Q: The target is a DUF995 domain-containing protein from Leisingera: MKSSHLAVLVTILSAAFSTTQATADPKPQNAAVPAAQELANLYGGKTQIWKKCQGGVYYGPRWEAQGYCAQHPNSVGVGKWHIDGRGRVCQKMTWYHSKDGALIAKEGEEECISHLQAADGIVWRSWPKDREWWKATNSVSLEKGFKFKSKIRRLRKKLKV

The starting minibinder is: SEEEEIEERNDALAWKESMELLQEFLEGGLQEKKTSYINLKGKRISLRARRDGDDIIMEYREGDADDEDD

The two are predicted to dock like this:
Amino acid sequence: MKSSHLAVLVTILSAAFSTTQATADPKPQNAAVPAAQELANLYGGKTQIWKKCQGGVYYGPRWEAQGYCAQHPNSVGVGKWHIDGRGRVCQKMTWYHSKDGALIAKEGEEECISHLQAADGIVWRSWPKDREWWKATNSVSLEKGFKFKSKIRRLRKKLKV
Amino acid sequence: SEEEEIEERNDALAWKESMELLQEFLEGGLQEKKTSYINLKGKRISLRARRDGDDIIMEYREGDADDEDD
């Protein structure tokens, strides 16, 4: 089995962030690894938006991660998230959908987003296997609240996951 | 709805307690794990911070989890 189905979800994430004039910014200078508590507060209770997918992943206060992607409207992601001591926020998702009455579960690999905080206080992020760094912004990356909650809950109930 | 309001309140409390636990865990240096308990709507909730290699794993468990968490 190729990881093409998992790569599609990762690619959607990457594509949502490579939308502008420059393909990437250089790694920020004089940057430090953010404290674990700062990373937890950055993500907890927020939804990472995926613009191309018209969806996102919610990082819940009970350390559960829940995802939706409108390009796959009958699929829902359920998983967990955690942090590490090296400036990473990690998640591992399983994506569920139904086909001909059968539940299909596609378990993803753990994916970790790396973080650095520049001297001016701006947080920069880098996705798995990217060598590119992107400034974190509230309106583009993380939105407060459980976006897509109704769609996710409906799908989870329907699929019994 | 009332169920949604209760859930939101419980989520906020769980988050607050998880962040306090995380702070205490980090201040404790080389601790391998630390457990905290809270009550939510008559249920015992165990919160745990632990290390797994370089990872810091925060966990939330409902119900009875006494056998692992002292």
């Amino acid at each position: 089995m190729k990881s093409s189905h998992l790569a599609v979800l990762v690619t959607i994430l990457s594509a949502a962030f490579s939308t502008t004039q420059a393909t990437a910014d250089p790694k920020p200078q004089n940057a430090a690894v953010p404290a674990a508590q700062e990373l937890a507060n950055l993500y907890g209770g927020k939804t990472q938006i995926w613009k191309k997918c018209q969806g996102g992943v919610y990082y819940g206060p009970r350390w559960e991660a829940q995802g939706y992607c409108a390009q796959h409207p009958n699929s829902v992601g359920v998983g967990k998230w955690h942090i590490d001591g090296r400036g990473r926020v990690c998640q591992k998702m399983t994506w569920y959908h139904s086909k001909d009455g059968a539940l299909i579960a596609k378990e993803g690999e753990e994916e970790c987003i790396s973080h650095l905080q520049a001297a001016d206080g701006i947080v920069w992020r880098s996705w798995p296997k990217d060598r590119e760094w992107w400034k974190a912004t509230n309106s583009v990356s993380l939105e407060k609240g459980f976006k897509f909650k109704s769609k996710i809950r409906r799908l989870r109930k329907k699929l019994k996951v | 709805s009332e169920e949604e309001e209760i859930e939101e309140r419980n989520d906020a409390l769980a988050w607050k307690e998880s962040m306090e636990l995380l702070q205490e865990f980090l201040e404790g240096g080389l601790q391998e794990k630390k457990t905290s308990y809270i009550n939510l709507k008559g249920k015992r909730i165990s919160l745990r911070a632990r290390r797994d290699g370089d990872d810091i794993i925060m966990e939330y468990r409902e119900g009875d989890a006494d056998d692992e968490d002292d």

A: All structures and binding outcomes here are computed predictions, not measurements.

Q: Should the binder with L22F, I56S and E59V be considered a gain-of-binding variant?

A: No, it is predicted to lose a great deal of binding. In the starting template, helix residue L22 rests against target Q37 and I83, while I56 in strand 3 meets I83 through both packing and a backbone hydrogen bond. Binder E59 only grazes target W63. The variant has no reliable placement, perhaps because serine removes nonpolar cover from I83.

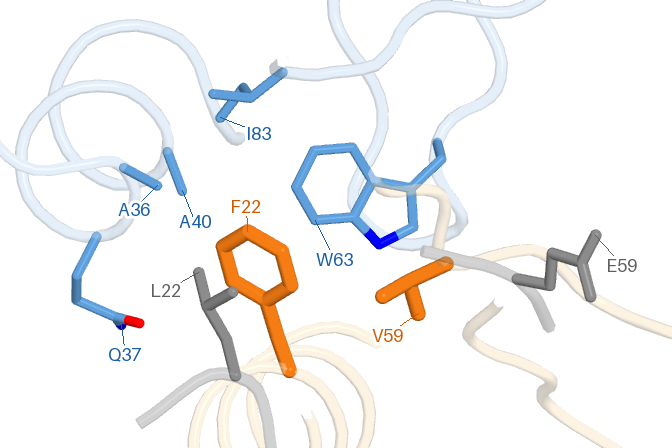
L22F and E59V near target Q37, W63 and I83, with old side chains gray, new ones orange and target residues blue. Throughout, dashed lines are the polar contacts of just the one model drawn; the text counts only contacts that most of the models share.

Q: Is the D55Q, M58F, Y60E variant predicted to bind more strongly?

A: No, it appears to bind far more weakly. These strand 3 residues contact target H82, W63 and R62, respectively, and no convincing complex forms once they change. Removing the charge of binder D55 could ease repulsion from target D84 and E110, but any such relief is insufficient here.

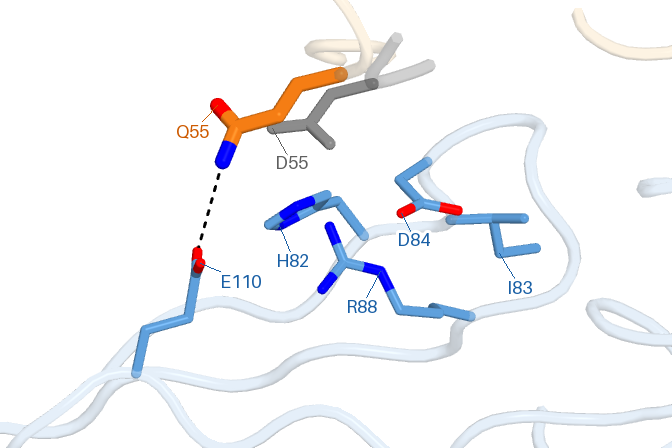
D55Q with target H82, D84, R88 and E110.

Q: What's the binding outcome of W15L, M19Y and M58Y?

A: A large predicted reduction, with no dependable binding position. The template's W15 reaches from the helix to target A40, G44, P61, W63 and W81, a patch that leucine is probably too small to span. Tyrosines also replace the flexible methionines lying against target Q37, A40 and W63, so the cause may be shared.

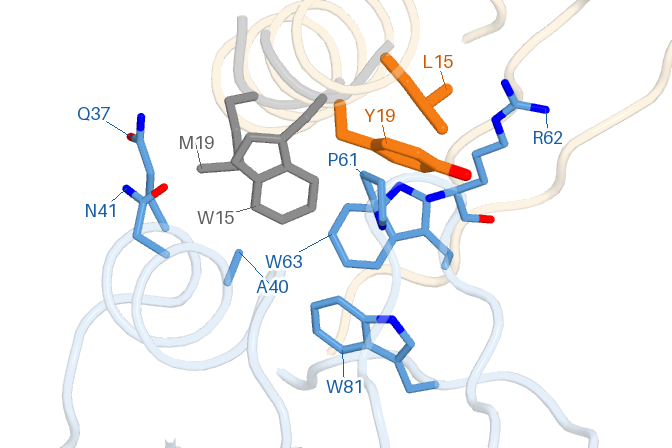
W15L and M19Y, laid onto the template's pose, with target Q37, A40, P61, W63 and W81.

Q: Do E7W, W15L and D55M make a gain-of-binding variant?

A: No, modelled binding falls sharply, and the new contacts are uncertain. The binder gives up its broad W15 ring, the E7 charge that pairs with target R153, and the D55 group that hydrogen-bonds to target H82.

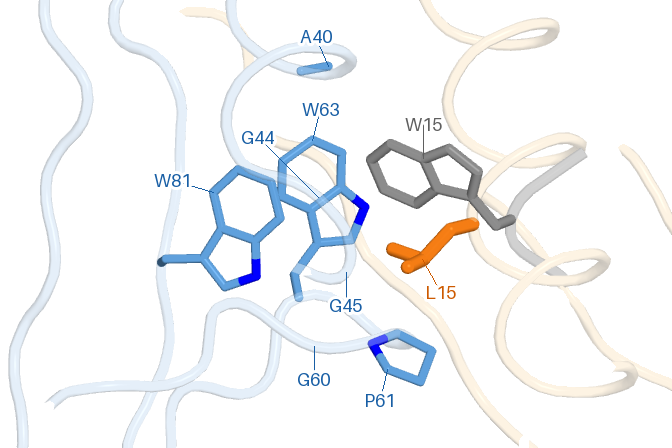
W15L with target A40, G44, P61, W63 and W81.

Q: Is the variant with N10D, E20K and R51Y expected to bind more strongly?

A: Yes, it is predicted to bind more strongly, and it becomes the template. Helix position 10 only brushes target R62, before and after. Binder positions 20, in the helix, and 51, in strand 2, make no lasting contact in either form. An aspartate near arginine may add attraction, but the contacts don't explain the gain.

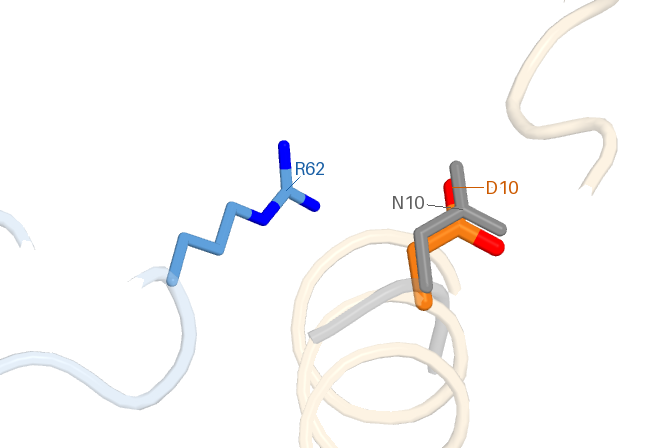
N10D beside target R62.

Q: What happens to binding with W15L, D54G and D55Y?

A: A steep predicted drop, leaving the binder's position unresolved. Leucine cannot supply the hydrogen bond that W15 now makes to target N41. Binder D54, in a loop, and neighbouring D55 also lose the charges that pair with target R86 and R88, so two separate attachment points probably suffer.

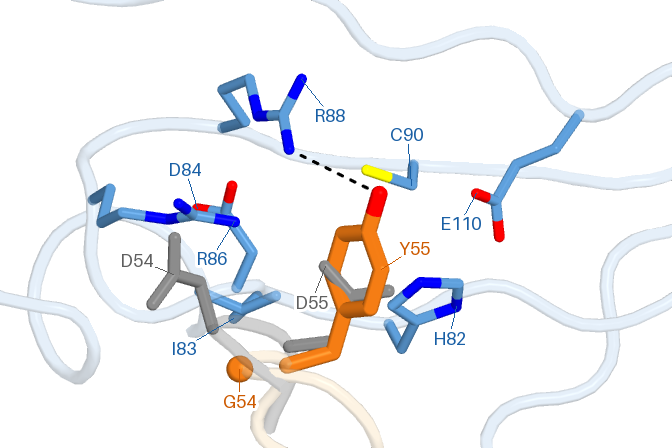
D55Y and D54G with target H82, D84, R86 and R88.

Q: Should S18A, L26F and I57V count as a gain?

A: No, they count as a large predicted loss. Alanine lacks the hydroxyl of helix residue S18, which hydrogen-bonds to target W63. Meanwhile, binder L26 grows beside target Q37, and binder I57 shrinks beside target H82. With no trustworthy complex, the effects can't be separated.

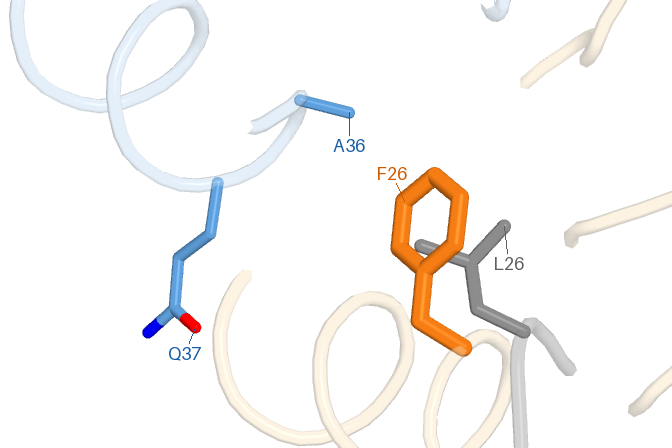
L26F with target A36 and Q37.

Q: Is stronger binding predicted for S18M, I56H and Y60E?

A: No, far weaker binding, without a settled arrangement. In the template, S18 hydrogen-bonds to target W63, I56 lies against target I83 and D84, and Y60 both touches and hydrogen-bonds to target R62. Glutamate might seem a natural partner for that arginine, but it lacks tyrosine's flat packing surface.

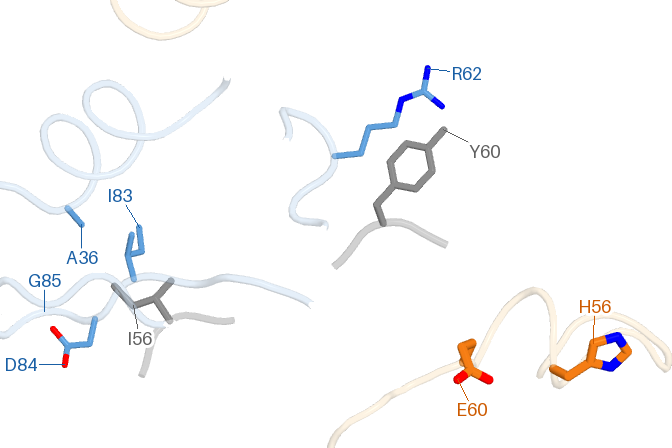
I56H and Y60E, laid onto the template's pose, with target R62, I83 and D84.

Q: What's the outcome of E5D, M19Q and M58P?

A: A large reduction in computed binding, with no clear docking position. Binder E5 has no steady partner, whereas M19 meets target Q37 and A40, and M58 meets target W63. Proline lacks a backbone NH and may distort strand 3, while glutamine makes a helix contact more polar.

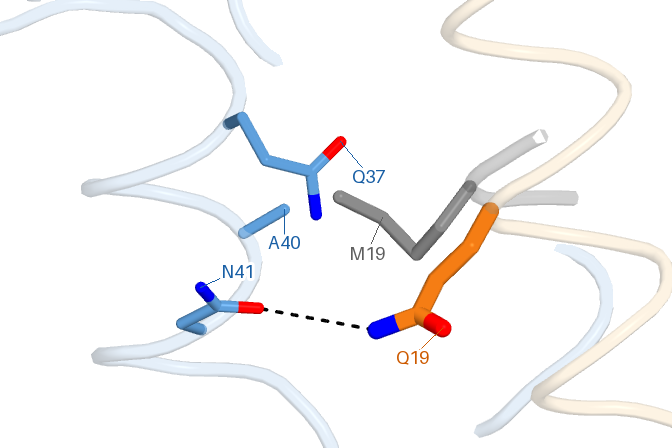
M19Q with target Q37, A40 and N41.

Q: Does the binder gain from L22T, Q23S and I57N?

A: No, it is predicted to lose heavily and can't be placed with confidence. Its Q23 only skims target Q37, but L22 covers target Q37 and I83, and I57 sits against target H82. Making those two hydrophobic side chains polar plausibly weakens the packing.

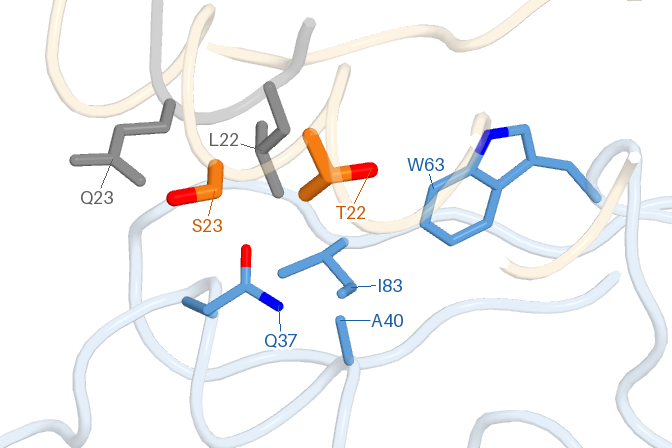
L22T and Q23S with target Q37, A40, W63 and I83.

Q: Is the E7N, L22Y, L26Q variant predicted to bind more tightly?

A: No, it appears far weaker, with no well-defined complex. Asparagine cannot keep the salt bridges from binder E7 to target K149 and R153. Further along the helix, both leucines touching target Q37 give way to side chains with polar ends, which may fit less well.

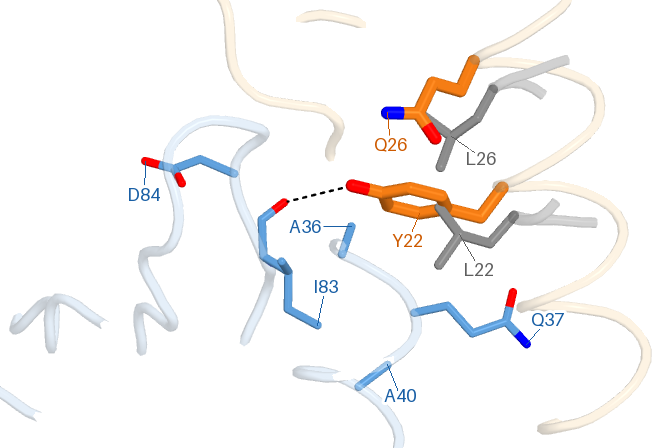
L22Y and L26Q with target A36, Q37, A40 and I83.

Q: How does binding respond to E7W, D54Y and Y60F?

A: With a large predicted reduction. Binder W7 finds target G44, G45 and P61 and hydrogen-bonds to target Y58, but the E7 salt bridges are gone. Binder Y54 only grazes target D84 and G85, losing the backbone bond to G85 and the salt bridge to R86. Binder F60 still touches target R62 without hydrogen-bonding, and W15 loses its bond to target N41. The new packing apparently can't repay the lost polar contacts.

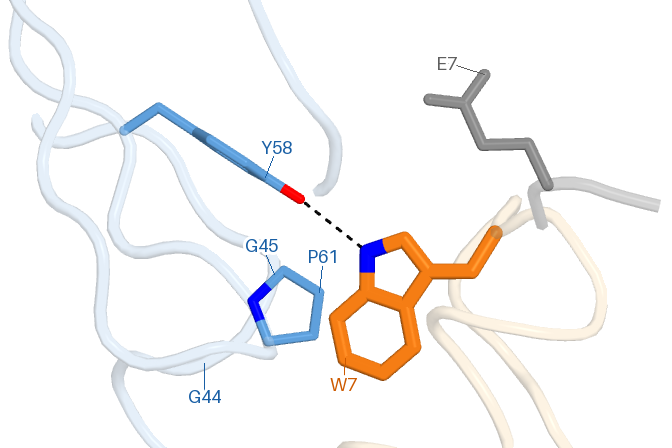
E7W, with the old binder laid onto the new pose, near target G44, G45, Y58 and P61.

Q: Should D11L, S18L and L40Y be considered a gain in binding?

A: No, the predicted loss is large, and no reliable pose emerges. Binder D11 rests on target P61 and pairs with R62, while binder S18 hydrogen-bonds to target W63. Leucine offers neither the charge nor the hydroxyl. The binder's loop residue L40 has only a glancing contact with R62, so its part is unclear.

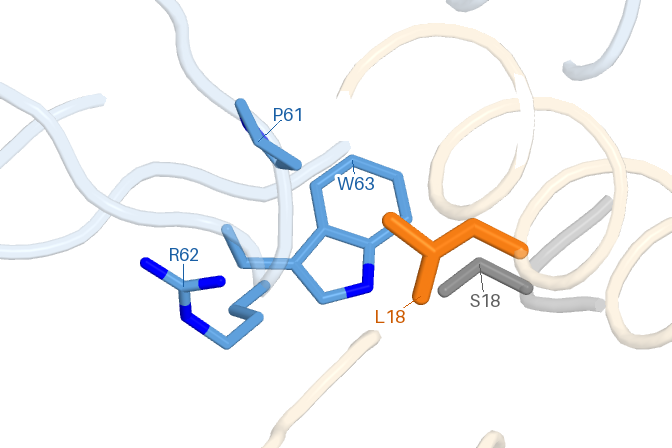
S18L with target P61, R62 and W63.

Q: Are W15L, I56V and I57Y expected to strengthen binding?

A: No, they are expected to weaken it greatly, leaving the new contacts undetermined. Binder I56 shrinks beside target I83 and D84, and I57 grows beside target H82. Every trial containing W15L fares badly, which suggests the large ring matters, although that change never appears alone.

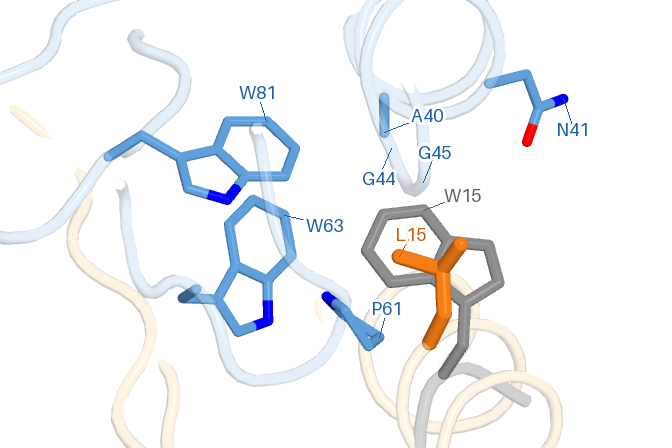
W15L with target A40, N41, P61, W63 and W81.

Q: What's the binding outcome of E17K, L40A and R61K?

A: A large predicted improvement, and this becomes the template. Binder positions 17, in the helix, and 61, in strand 3, have no steady target contact before or after, and alanine at 40 drops leucine's faint touch on target R62. The gains appear elsewhere: binder D10 forms a salt bridge and a backbone hydrogen bond with R62, and binder A14 settles against it. Trimming the loop side chain may give that arginine room, but no trial isolates this.

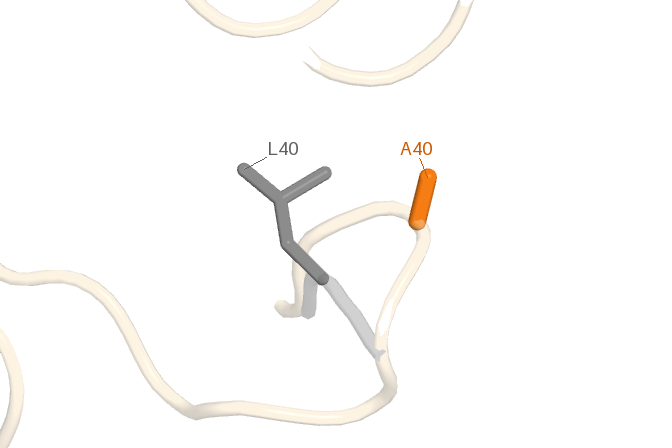
L40A, with the old binder laid onto the new pose and no target residue close enough to draw.

Q: Is S18W with I57L and M58T a gain-of-binding variant?

A: No, it loses much of its modelled binding. Binder W18 still touches target W63 but hydrogen-bonds to the target's P61 backbone instead. Binder T58 bonds to W63, and L57 lets go of target H82. Although binder A14 and W15 find new neighbours, D10 and A14 lose their hold on target R62, suggesting that the helix shifts unfavorably.

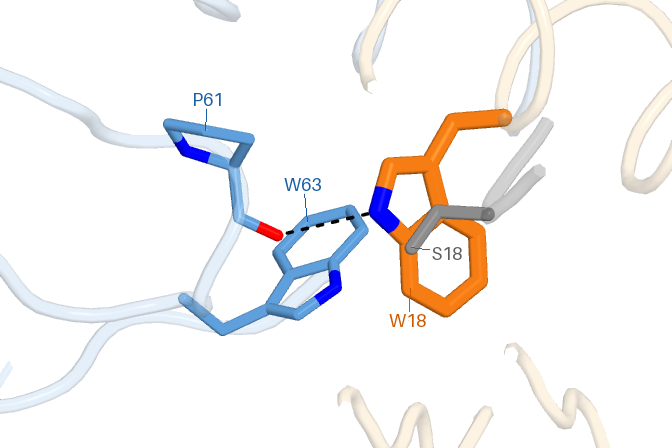
S18W with target P61 and W63.

Q: Is the D54E, D55E, I57T variant predicted to bind more strongly?

A: No, it appears to bind more weakly. Binder E55 and T57 retain contact with target H82. Binder E54, however, pairs with target R88 in place of R86 and loses the backbone bond to target G85. The charge is unchanged, so side-chain length may matter in this loop.

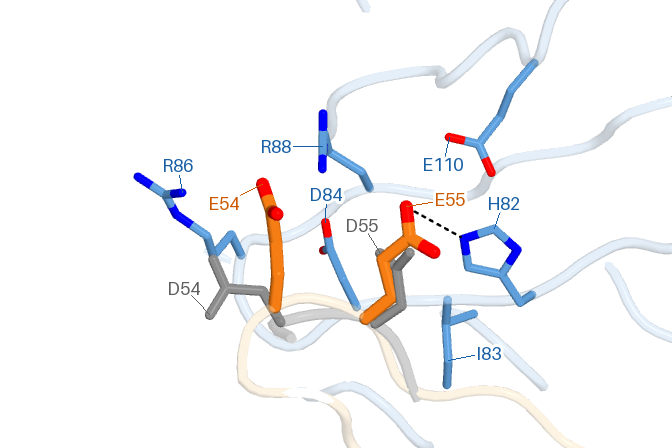
D55E and D54E with target H82, D84, R86, R88 and E110.

Q: What do D11L, D55S and I56K do to binding?

A: They bring a large predicted reduction. Binder L11 touches target P61 and R62 but cannot form a salt bridge. Binder E7 leaves target K149 and R153 for R62, and D10 loses its backbone bond to that arginine. Binder K56 keeps the backbone bond to target I83 but loses the packing. These losses seem to outweigh any benefit from S55, which still bonds to target H82 while removing a like-charge pairing.

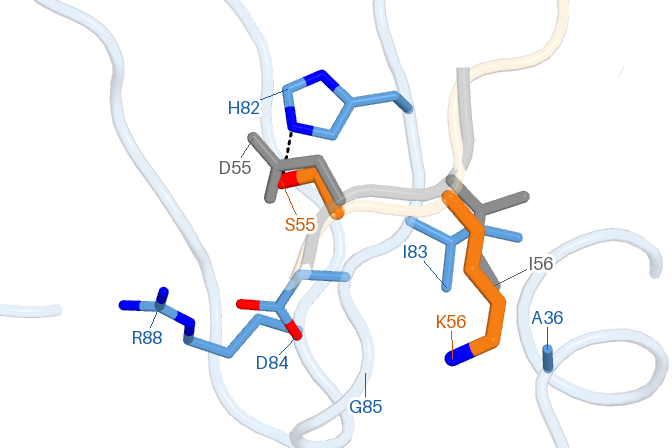
I56K and D55S with target H82, I83, D84 and G85.

Q: Should E7H, L22F and I57Q be counted as a gain?

A: No, predicted binding drops sharply. Binder F22 extends beyond target Q37 to A36, A40, W63 and I83, but H7 merely touches target R153, without the old salt bridges, and Q57 leaves target H82. Binder D11 picks up R153 while losing target P61, W15 trades target A40 for G45, and D10 loses its backbone bond to target R62. Wider contact at one position may come at the expense of the overall fit.

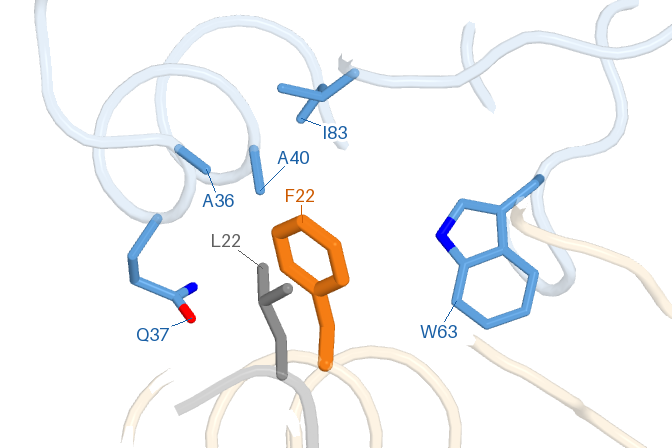
L22F with target A36, Q37, A40, W63 and I83.

Q: Which design is best overall?

A: The template carrying N10D, E20K and R51Y together with E17K, L40A and R61K. It is predicted to bind far better than the start, with a confidently modelled interface. Its sequence is: SEEEEIEERDDALAWKKSMKLLQEFLEGGLQEKKTSYINAKGKRISLRARYDGDDIIMEYKEGDADDEDD

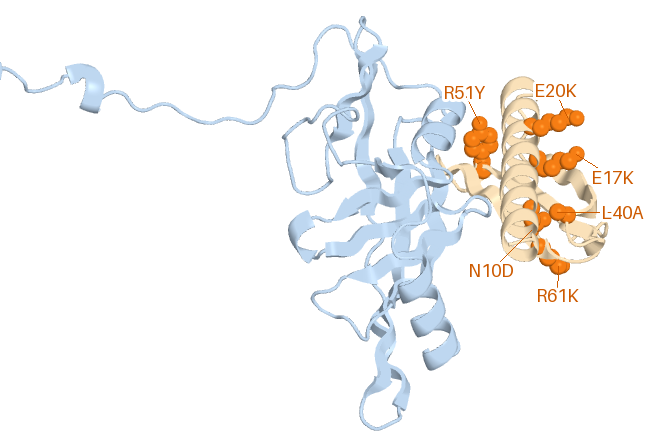
The final complex, with the target pale blue, the binder pale orange and side chains that differ from the start as orange spheres.

Q: What does this target want from a binder?

A: Because the changes come in groups, preferences at single positions are inferences. On the binder's helix, the predictions favor a broad tryptophan at 15 for the patch around target P61, W63 and W81, a small hydroxyl at 18 for W63, and nonaromatic hydrophobic residues at 19 and 22 beside target Q37. They also favor acids at 7, for target K149 and R153, and at 10 and 11, which surround target R62 with binder A14 and Y60.

In the binder's loop and strand 3, they favor a short acid at 54 for target G85 and R86, D55 and I57 against target H82, isoleucine at 56 for packing and backbone pairing with target I83, and methionine at 58 against target W63.

They disfavor shrinking W15, enlarging S18, making the hydrophobic contacts polar, or trading salt bridges for bulk. The predicted gains come from keeping that core and changing residues at or beyond its edge.